# Fitting a minibinder to a tryptophan on TonB

A tryptophan sits among the helices of our site on *Pseudomonas aeruginosa* TonB, with a glycine, a lysine and several arginines for neighbours. We follow a 69-residue minibinder as a script mutates it, always building on the best design so far, the current lead. All structures and binding effects here are computed, not measured.

The target: HLANQQINPRIRHSTDAEPPAVQAPPPRFALQLLQAGSCTLLVELPTGEPFASRDPGYLLLRDLLRAAGLPDSPRLIGEPVRWPLLARGNLDQGPQAALEFVQSFVAARMEESERSRCLWLVGLPAIRFAGEGDEGSLFRELQVDGLGATWAVPGLEALMEEPALKGELWRAMRRVRQRWSSEIQ

The starting binder: MTRRELMREFLREYRKRHGDEGAPASDSDTSLGVFAAFDKWLAARGIDDDDDFEDFVEVMLEVYREPRR

Co-folded model of the target and the binder:
């Protein structure tokens, strides 16, 4: 079943009767889950719109998959995860709630996938809210309970705007791709 | 030969093979595929190390601004 927002606050204080604080604005993001061969990808949608076949970001994603030795026609897994889930309401939709939701969503979908050998977290929201990482995580493998081999990739828009990141990405990919190359591995 | 000199040599060959419509390093023709091709080119020459690509995009822009033969 989906890890829907359980409609309870995730923020707890252990010691006081402090009134509920004004919450920081919730993070805002849209993430699309995809499968390409033995890799699952959680990809930031900068515009929030689903990929169209001619989108420059989607074309770049396909190019990354080809360089990785993966099928370049990835399969979309479900609808994008859009945060916050509700425009209004009393729900705590802060960073911790987002983290718990995204991790549960991804874990559930990877269990259904059967064959994922590696998860790509593409873009800072994916890195933060599935990977518990940050900008310092870019280009590195991450240790995330329940998600298996995982690594952090710059967002598609960043890669289009800063071509030098592609060199760093390729160098990192040479290290990481053994996680999904050949079943003999 | 320096790594920048190797990059130039490779990129001149690459441009010759793939033409001037090889775009700036912001499109699919200049993406990870070009970096992978450089690795393969180095390996064919017996050069197999794990050096970075720090200057690669800069060198590519320089090569694509050269006059054609």
């Amino acid at each position: 079943h989906l890890a829907n927002q359980q409609i309870n606050p995730r923020i707890r204080h252990s010691t006081d009767a402090e009134p509920p604080a004004v919450q920081a604005p919730p993070p805002r993001f849209a993430l699309q889950l995809l499968q390409a061969g033995s890799c699952t990808l959680l990809v930031e949608l900068p515009t929030g719109e689903p990929f169209a076949s001619r989108d420059p970001g989607y074309l770049l994603l396909r190019d990354l998959l080809r360089a990785a030795g993966l099928p370049d026609s990835p399969r979309l897994i479900g609808e994008p995860v859009r945060w916050p889930l509700l425009a209004r309401g009393n729900l705590d939709q802060g960073p911790q709630a987002a983290l718990e939701f995204v991790q549960s969503f991804v874990a559930a979908r990877m269990e259904e996938s059967e064959r994922s050998r590696c998860l790509w977290l593409v873009g800072l929201p994916a890195i933060r809210f599935a990977g518990e990482g940050d900008e310092g995580s870019l280009f590195r493998e991450l240790q995330v309970d329940g998600l298996g081999a995982t690594w952090a990739v710059p967002g598609l828009e960043a890669l289009m705007e800063e071509p030098a990141l592609k060199g760093e990405l390729w160098r990192a990919m040479r290290r990481v791709r053994q996680r999904w190359s050949s079943e003999i591995q | 030969m320096t790594r920048r000199e190797l990059m130039r040599e490779f990129l001149r060959e690459y441009r010759k093979r793939h033409g001037d419509e090889g775009a700036p390093a912001s499109d699919s023709d200049t993406s990870l595929g070009v970096f992978a091709a450089f690795d393969k080119w180095l390996a064919a020459r017996g050069i197999d190390d794990d050096d970075d690509f720090e200057d690669f995009v800069e060198v590519m822009l320089e090569v694509y601004r050269e006059p054609r033969r």

At the outset, the binder's second helix lays Leu32, Phe35, Ala36 and Asp39 against that tryptophan, TonB's Trp170, and Phe53 joins them from the third helix. Binder Ser31 hydrogen-bonds to TonB's Asp63, while binder Asp39 and Asp50 form salt bridges with its Arg174. Every mutation below is in the binder, and residues numbered 59 or higher are TonB's.

## Step 1: Ala25Gln

Ala25 lies in a binder loop and has no steady contact with TonB. The Ala25Gln variant brings a large loss of predicted affinity. No reliable bound pose emerges, so contacts cannot explain the drop, though the loop may have little room for a longer side chain.

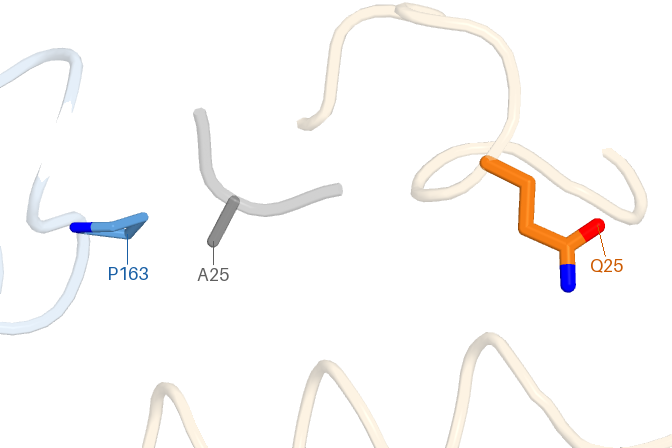
Ala25Gln laid onto the earlier pose near TonB's Pro163, with the old side chain gray, the new one orange and the target blue. Throughout, dashed lines are the polar contacts of just the one model drawn; some don't hold up in repeat predictions, and the text doesn't count them.

## Step 2: Asp27Glu/Phe53Leu

Asp27 is a loop residue with no lasting hold on the target, while Phe53 rests on Gly167 and Trp170. With Asp27Glu/Phe53Leu in place, predicted binding falls. The complex is again too uncertain to read, and this pair alone cannot tell us which mutation is responsible.

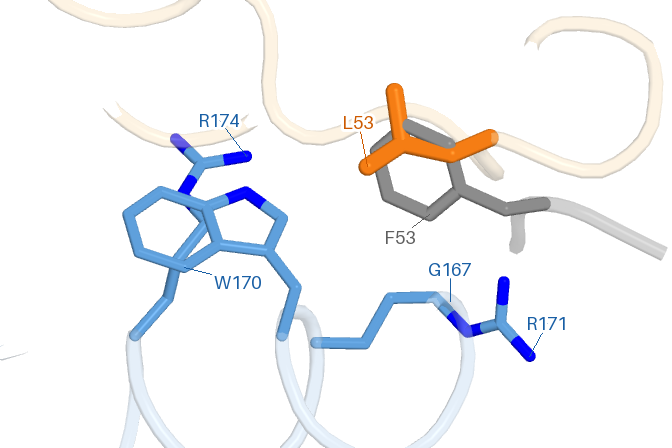
Phe53Leu beside TonB's Gly167, Trp170, Arg171 and Arg174.

## Step 3: Phe53Leu

Now the ring over Gly167 and Trp170 is replaced by itself. Relative to the starting design, Phe53Leu lowers predicted affinity. Leucine keeps Gly167 but no longer reaches Trp170. Glycine leaves a bare patch on a helix, which a flat ring probably covers better than a branched side chain does.

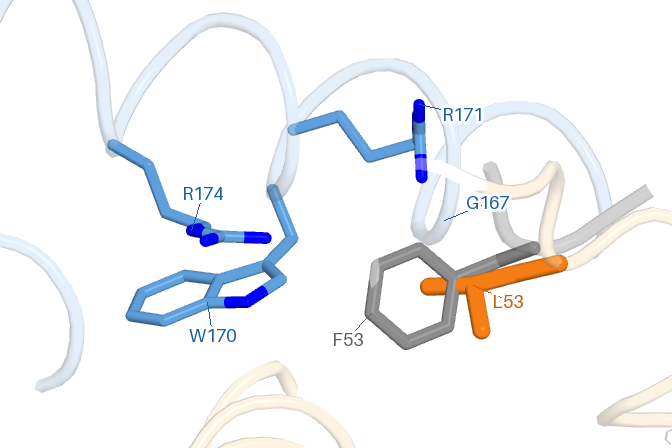
Phe53Leu alone, with TonB's Gly167, Trp170, Arg171 and Arg174.

## Step 4: Leu32Val

Leu32 nestles among Leu64, Ala67, Lys166 and Trp170. The predicted call on Leu32Val is about no change in binding. Valine keeps those partners and adds packing and a backbone hydrogen bond with Asp63, so a smaller hydrophobic residue seems adequate here. The starting design remains the current lead.

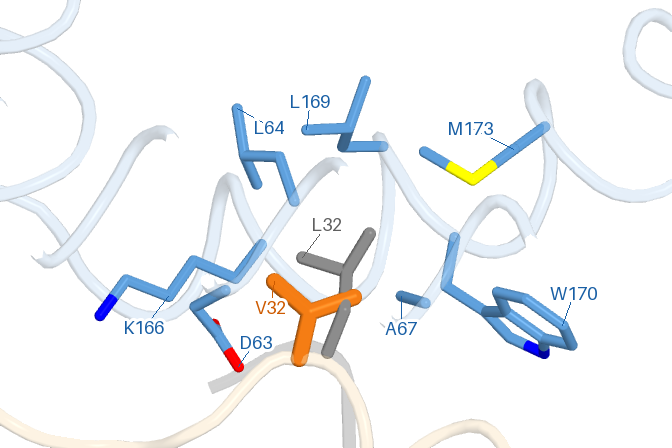
Leu32Val among TonB residues including Asp63, Leu64, Ala67, Lys166 and Trp170.

## Step 5: Arg17Glu/Phe38Tyr

Neither Arg17, in the first helix, nor Phe38, in the second, steadily touches TonB. The Arg17Glu/Phe38Tyr variant is predicted to bind more tightly and becomes the current lead.

The new residues also stay off the target, but the interface resettles. Gly33 makes a backbone hydrogen bond to Asp63, Ala36 reaches Ala67 and Phe53 meets Lys166, while Leu32 lets go of Leu64, Ala67 and Trp170. Added negative charge may suit this basic site, or the helices may sit differently. Neither mutation can claim the credit alone.

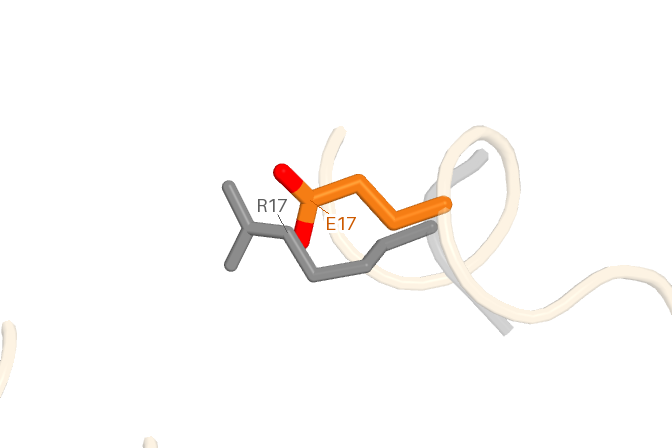
Arg17Glu with the old binder laid onto the new pose, and no target residue near enough to draw.

## Step 6: Met7Arg

Met7, also in the first helix, has no regular partner on TonB. Predicted binding with Met7Arg improves, and the mutation is carried forward.

Arg7 makes no steady contact either. Elsewhere, binder Asp29 settles against Leu59 and Asp49 against Arg174, while Thr30 loses a backbone hydrogen bond to Lys166. The effect looks indirect, and since it adds positive charge, a simple rule of making the binder more acidic does not fit.

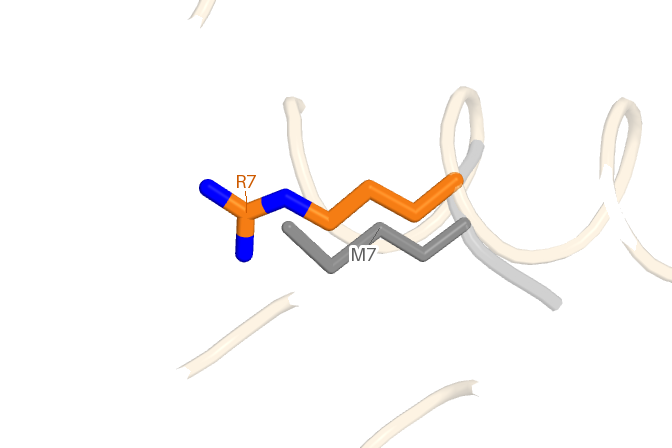
Met7Arg, with no target residue close enough to show.

## Step 7: Asp49Leu

Asp49, in the loop before the third helix, lies against Arg174 and forms a salt bridge with it. Asp49Leu gives a loss of predicted affinity. Leucine drops out of the interface, and binder Asp51 loses its grip on Arg171, although Asp50 picks up a bridge to Arg174. A greasy side chain probably suits this charged edge poorly and unsettles the loop.

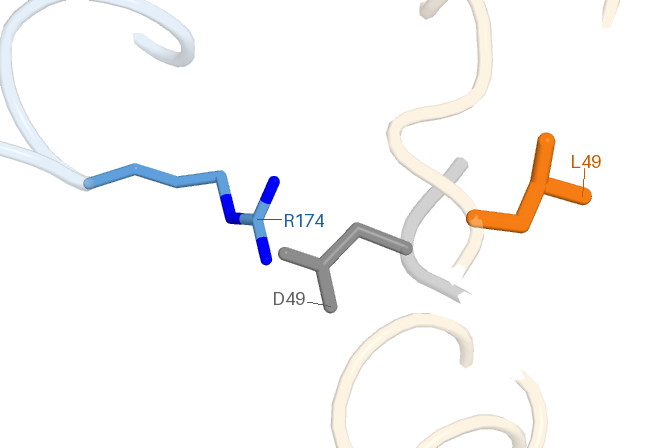
Asp49Leu next to TonB's Arg174.

## Step 8: Leu32Val/Gly33Pro

In the current lead, Leu32 touches Lys166, and both Leu32 and Gly33 hydrogen-bond to Asp63 through their backbones. With Leu32Val/Gly33Pro in place, predicted binding falls sharply.

Val32 contacts Leu64 and Lys166, and Pro33 presses on Asp63, Arg66 and Ala67, but both hydrogen bonds vanish, along with one from Ser31. Proline has no backbone NH to donate, making it the likelier culprit, though it is not tested alone.

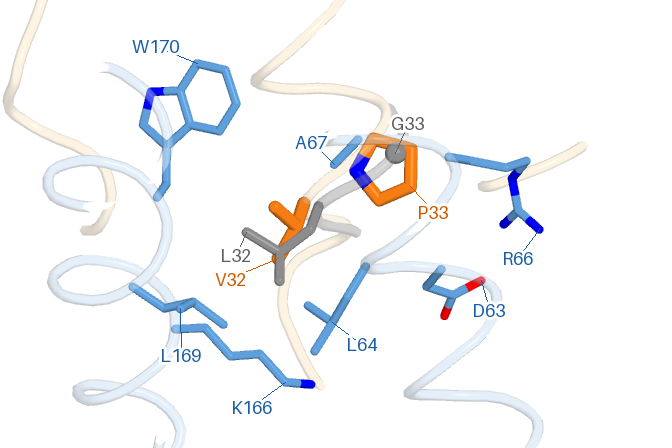
Leu32Val/Gly33Pro with nearby TonB residues including Asp63, Leu64, Arg66, Ala67 and Lys166.

## Step 9: Ala36Val/Asp39Pro

Ala36 sits against Ala67 and Trp170. Asp39 also touches Trp170 and pairs with Arg174 and Arg177. Compared with the current lead, Ala36Val/Asp39Pro greatly lowers predicted affinity, leaving no trustworthy pose. Proline removes the charge and may kink the helix, while valine adds bulk close to the target. Either could contribute.

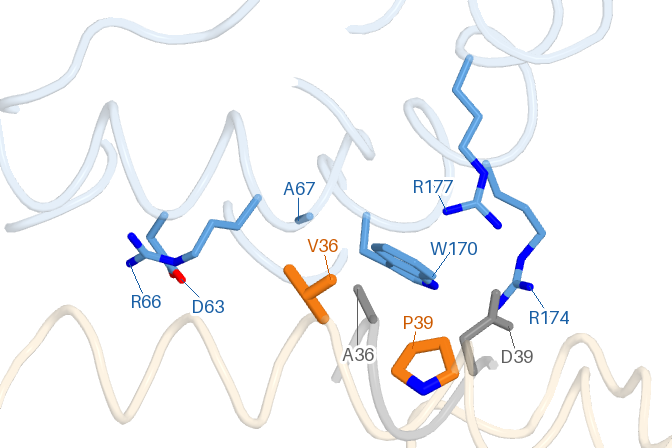
Ala36Val/Asp39Pro laid onto the earlier pose, near TonB's Ala67, Trp170, Arg174 and Arg177.

## Step 10: Ala36Leu

Here only the methyl group facing Ala67 and Trp170 changes. The prediction for Ala36Leu is reduced binding. Leucine touches the same partners and finds no new ones, while binder Asp29 comes away from Leu59. The extra bulk may prop the helix off a surface that alanine already fits.

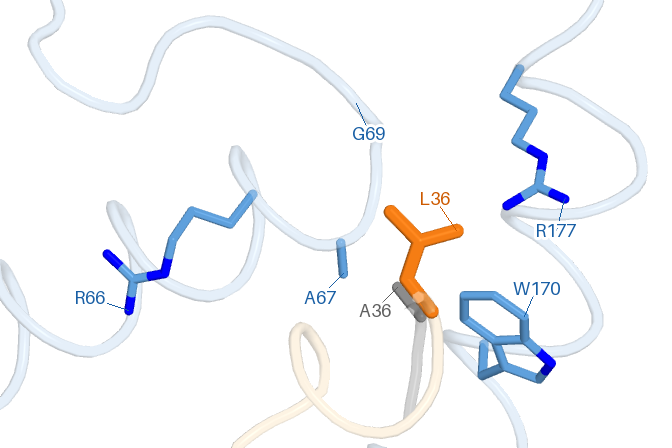
Ala36Leu beside TonB's Arg66, Ala67, Gly69, Trp170 and Arg177.

## Step 11: Leu32Val/Phe35Ala

Leu32 meets Asp63 and Lys166, and Phe35 leans on Trp170. The Leu32Val/Phe35Ala variant is expected to bind less tightly than the current lead. Val32 keeps its backbone bond and adds Leu64, Ala67 and Trp170, but Ala35 only grazes the tryptophan. Lost aromatic packing is the likely cost, since Leu32Val alone was neutral, albeit in an earlier design.

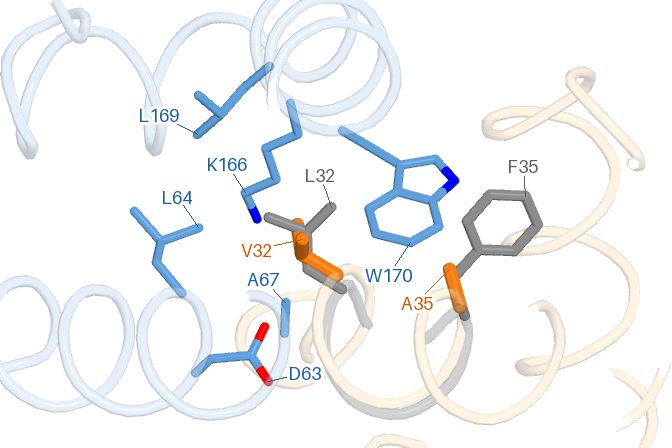
Leu32Val/Phe35Ala facing TonB's Asp63, Leu64, Ala67, Lys166, Leu169 and Trp170.

## Step 12: Phe53Val

Phe53 now covers Lys166 and Gly167. Predicted binding with Phe53Val worsens greatly. The binder shifts, putting valine against Gly167, Glu168 and Arg171 and breaking the Gly33 bond to Asp63 and the Ala36 contact with Ala67. The ring apparently helps position the whole binder.

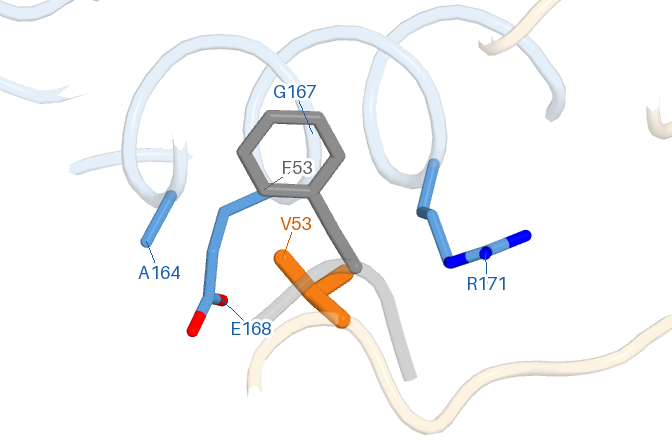
Phe53Val with the old binder laid onto the new pose, near TonB's Ala164, Gly167, Glu168 and Arg171.

## Step 13: Phe35Trp/Ala36Trp

Phe35 and Ala36 both contact Trp170, and Ala36 also touches Ala67. Phe35Trp/Ala36Trp produces a large loss of predicted affinity, with no dependable pose to inspect. Adjacent indole rings probably overcrowd this face of the helix, though their effects cannot be separated.

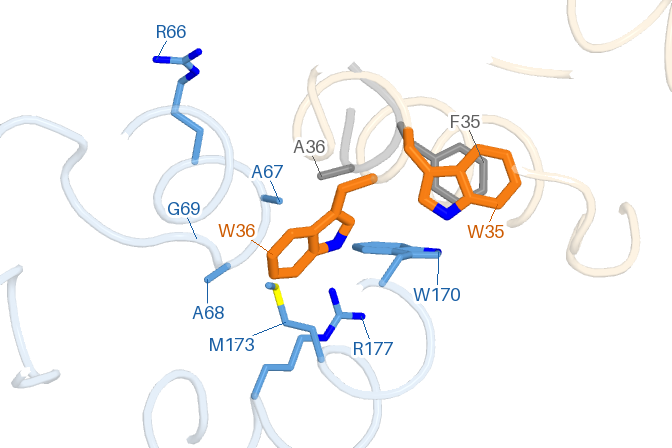
Phe35Trp/Ala36Trp near TonB residues including Arg66, Ala67, Trp170, Met173 and Arg177.

## Step 14: Leu32Phe

Leu32 rests on Lys166, with its backbone bonded to Asp63. With Leu32Phe in place, predicted binding falls.

The ring keeps both interactions and adds packing with Leu60, Asp63, Leu64 and Leu169. However, Ser31 loses its backbone bond to Asp63, and Asp39 its salt bridge to Arg177. Fitting the ring may displace the helix, so touching more of the target need not help.

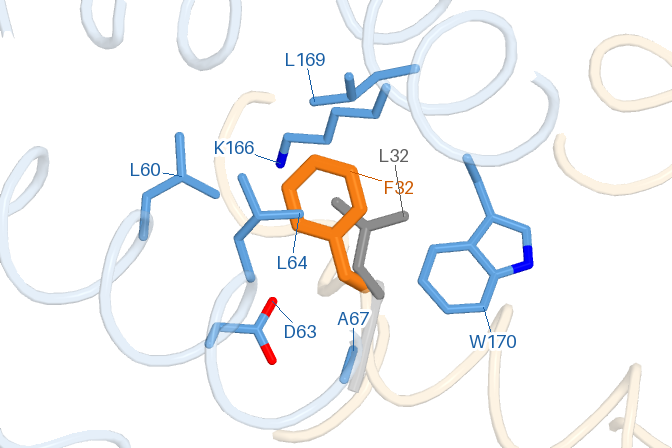
Leu32Phe among TonB residues including Leu60, Asp63, Leu64, Lys166 and Leu169.

## Step 15: Phe53Met

We return to the ring on Lys166 and Gly167. Against the current lead, Phe53Met lowers predicted affinity by a wide margin. Methionine keeps Gly167 and trades Lys166 for Trp170. A flexible hydrophobic chain seems a poor substitute for a rigid, flat face.

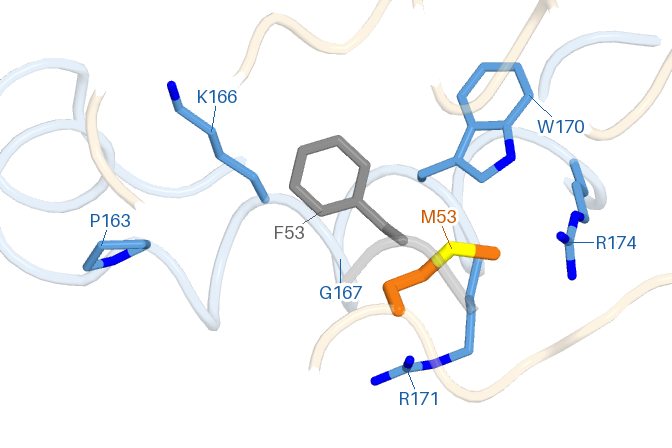
Phe53Met with TonB's Pro163, Lys166, Gly167, Trp170, Arg171 and Arg174.

## Step 16: Ala23Asn/Asp49Gln

Ala23 is a loop residue with no steady target contact, and Asp49 both touches and ion-pairs with Arg174. The predicted call on Ala23Asn/Asp49Gln is enhanced binding, making this the current lead.

Asn23 stays off the target, and Gln49 still lies against Arg174 without the salt bridge. Binder Asp51 gains Trp170, while Asp29 leaves Leu59 to pair with Lys166, despite coming close to the like-charged Asp63. Position 49 apparently can do without charge, and polar glutamine keeps a contact that leucine lost. The gain belongs to the two mutations together.

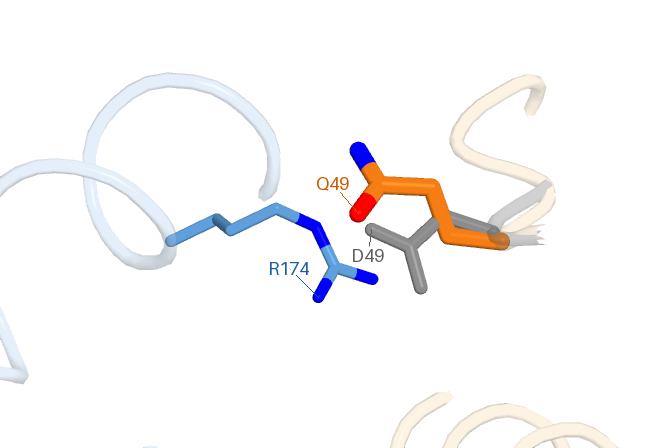
Asp49Gln beside TonB's Arg174.

## Step 17: Phe53Trp

Phe53 still lies over Lys166 and Gly167. The Phe53Trp variant is predicted to bind far less tightly. Tryptophan retains only Gly167, and nearby Asp51 stops packing against Trp170 and Arg174. Aromatic character is apparently not enough, as the larger ring seems to disturb the adjoining loop.

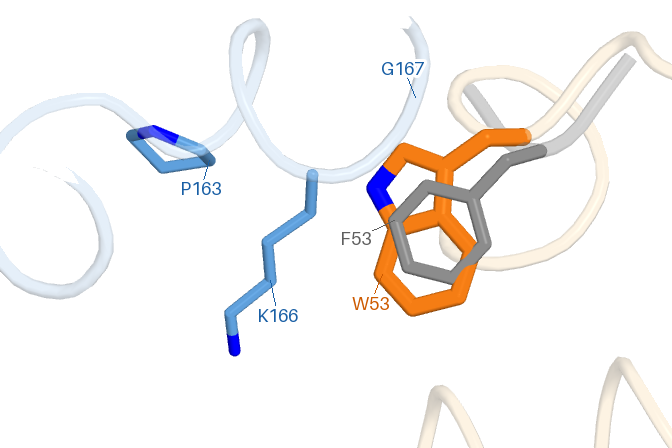
Phe53Trp near TonB's Pro163, Lys166 and Gly167.

## Step 18: Lys40Arg

Lys40, in the second helix, has no steady contact with TonB. Predicted binding with Lys40Arg worsens markedly. Arg40 also stays off the target, yet Asp29 loses its bridge to Lys166 and Gly33 its bond to Asp63, while Leu32 regains Leu64 and Ala67. These shifts do not readily explain so large an effect from so mild a swap.

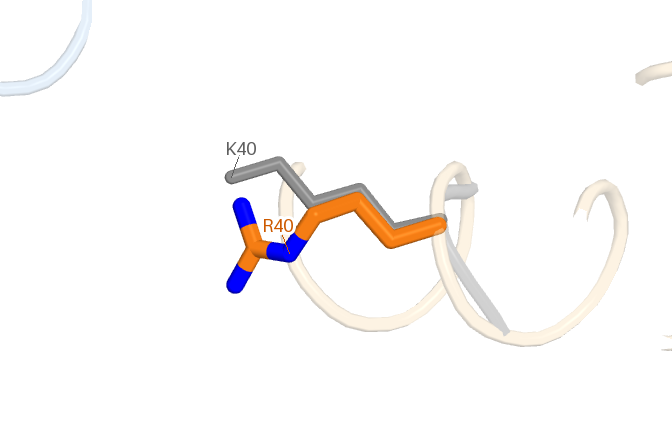
Lys40Arg with the old binder laid onto the new pose, and no target residue near enough to draw.

## The final design

The best design comes from step 16 and carries Met7Arg/Arg17Glu/Ala23Asn/Phe38Tyr/Asp49Gln. It is predicted to bind far better than the start, with a confidently modelled interface. Of the mutated residues, only Gln49 steadily touches TonB.

The final binder: MTRRELRREFLREYRKEHGDEGNPASDSDTSLGVFAAYDKWLAARGIDQDDDFEDFVEVMLEVYREPRR

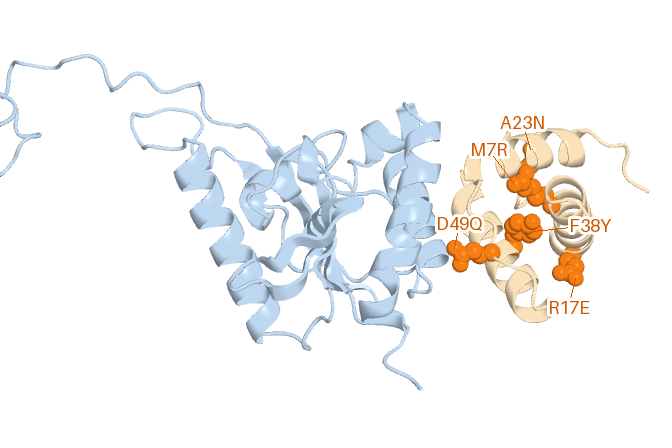
The final complex, with TonB pale blue, the binder pale orange and the side chains that differ from the start as orange spheres.

## What TonB wants from a binder

The predictions favor a close fit around TonB's Trp170, with phenylalanine at binder position 35 and a small alanine at 36. They favor phenylalanine at 53, over Lys166 and Gly167, where leucine, valine, methionine and tryptophan all fare worse. Position 32 suits a medium aliphatic side chain, and the backbone there and at Gly33 should stay free to hydrogen-bond with TonB's Asp63.

Around this core, the favored design answers TonB's basic residues with acids: Asp29 to Lys166, Asp39 to Arg174 and Arg177, Asp51 to Arg174, and Glu54 to Arg171. Position 49 appears to need polarity more than charge.

The predictions argue against proline in the binding helix, extra bulk at 32 or 36, and leucine at 49. They also favor keeping Ala25 and Lys40, a reminder that residues with no steady target contact can still move computed affinity a long way.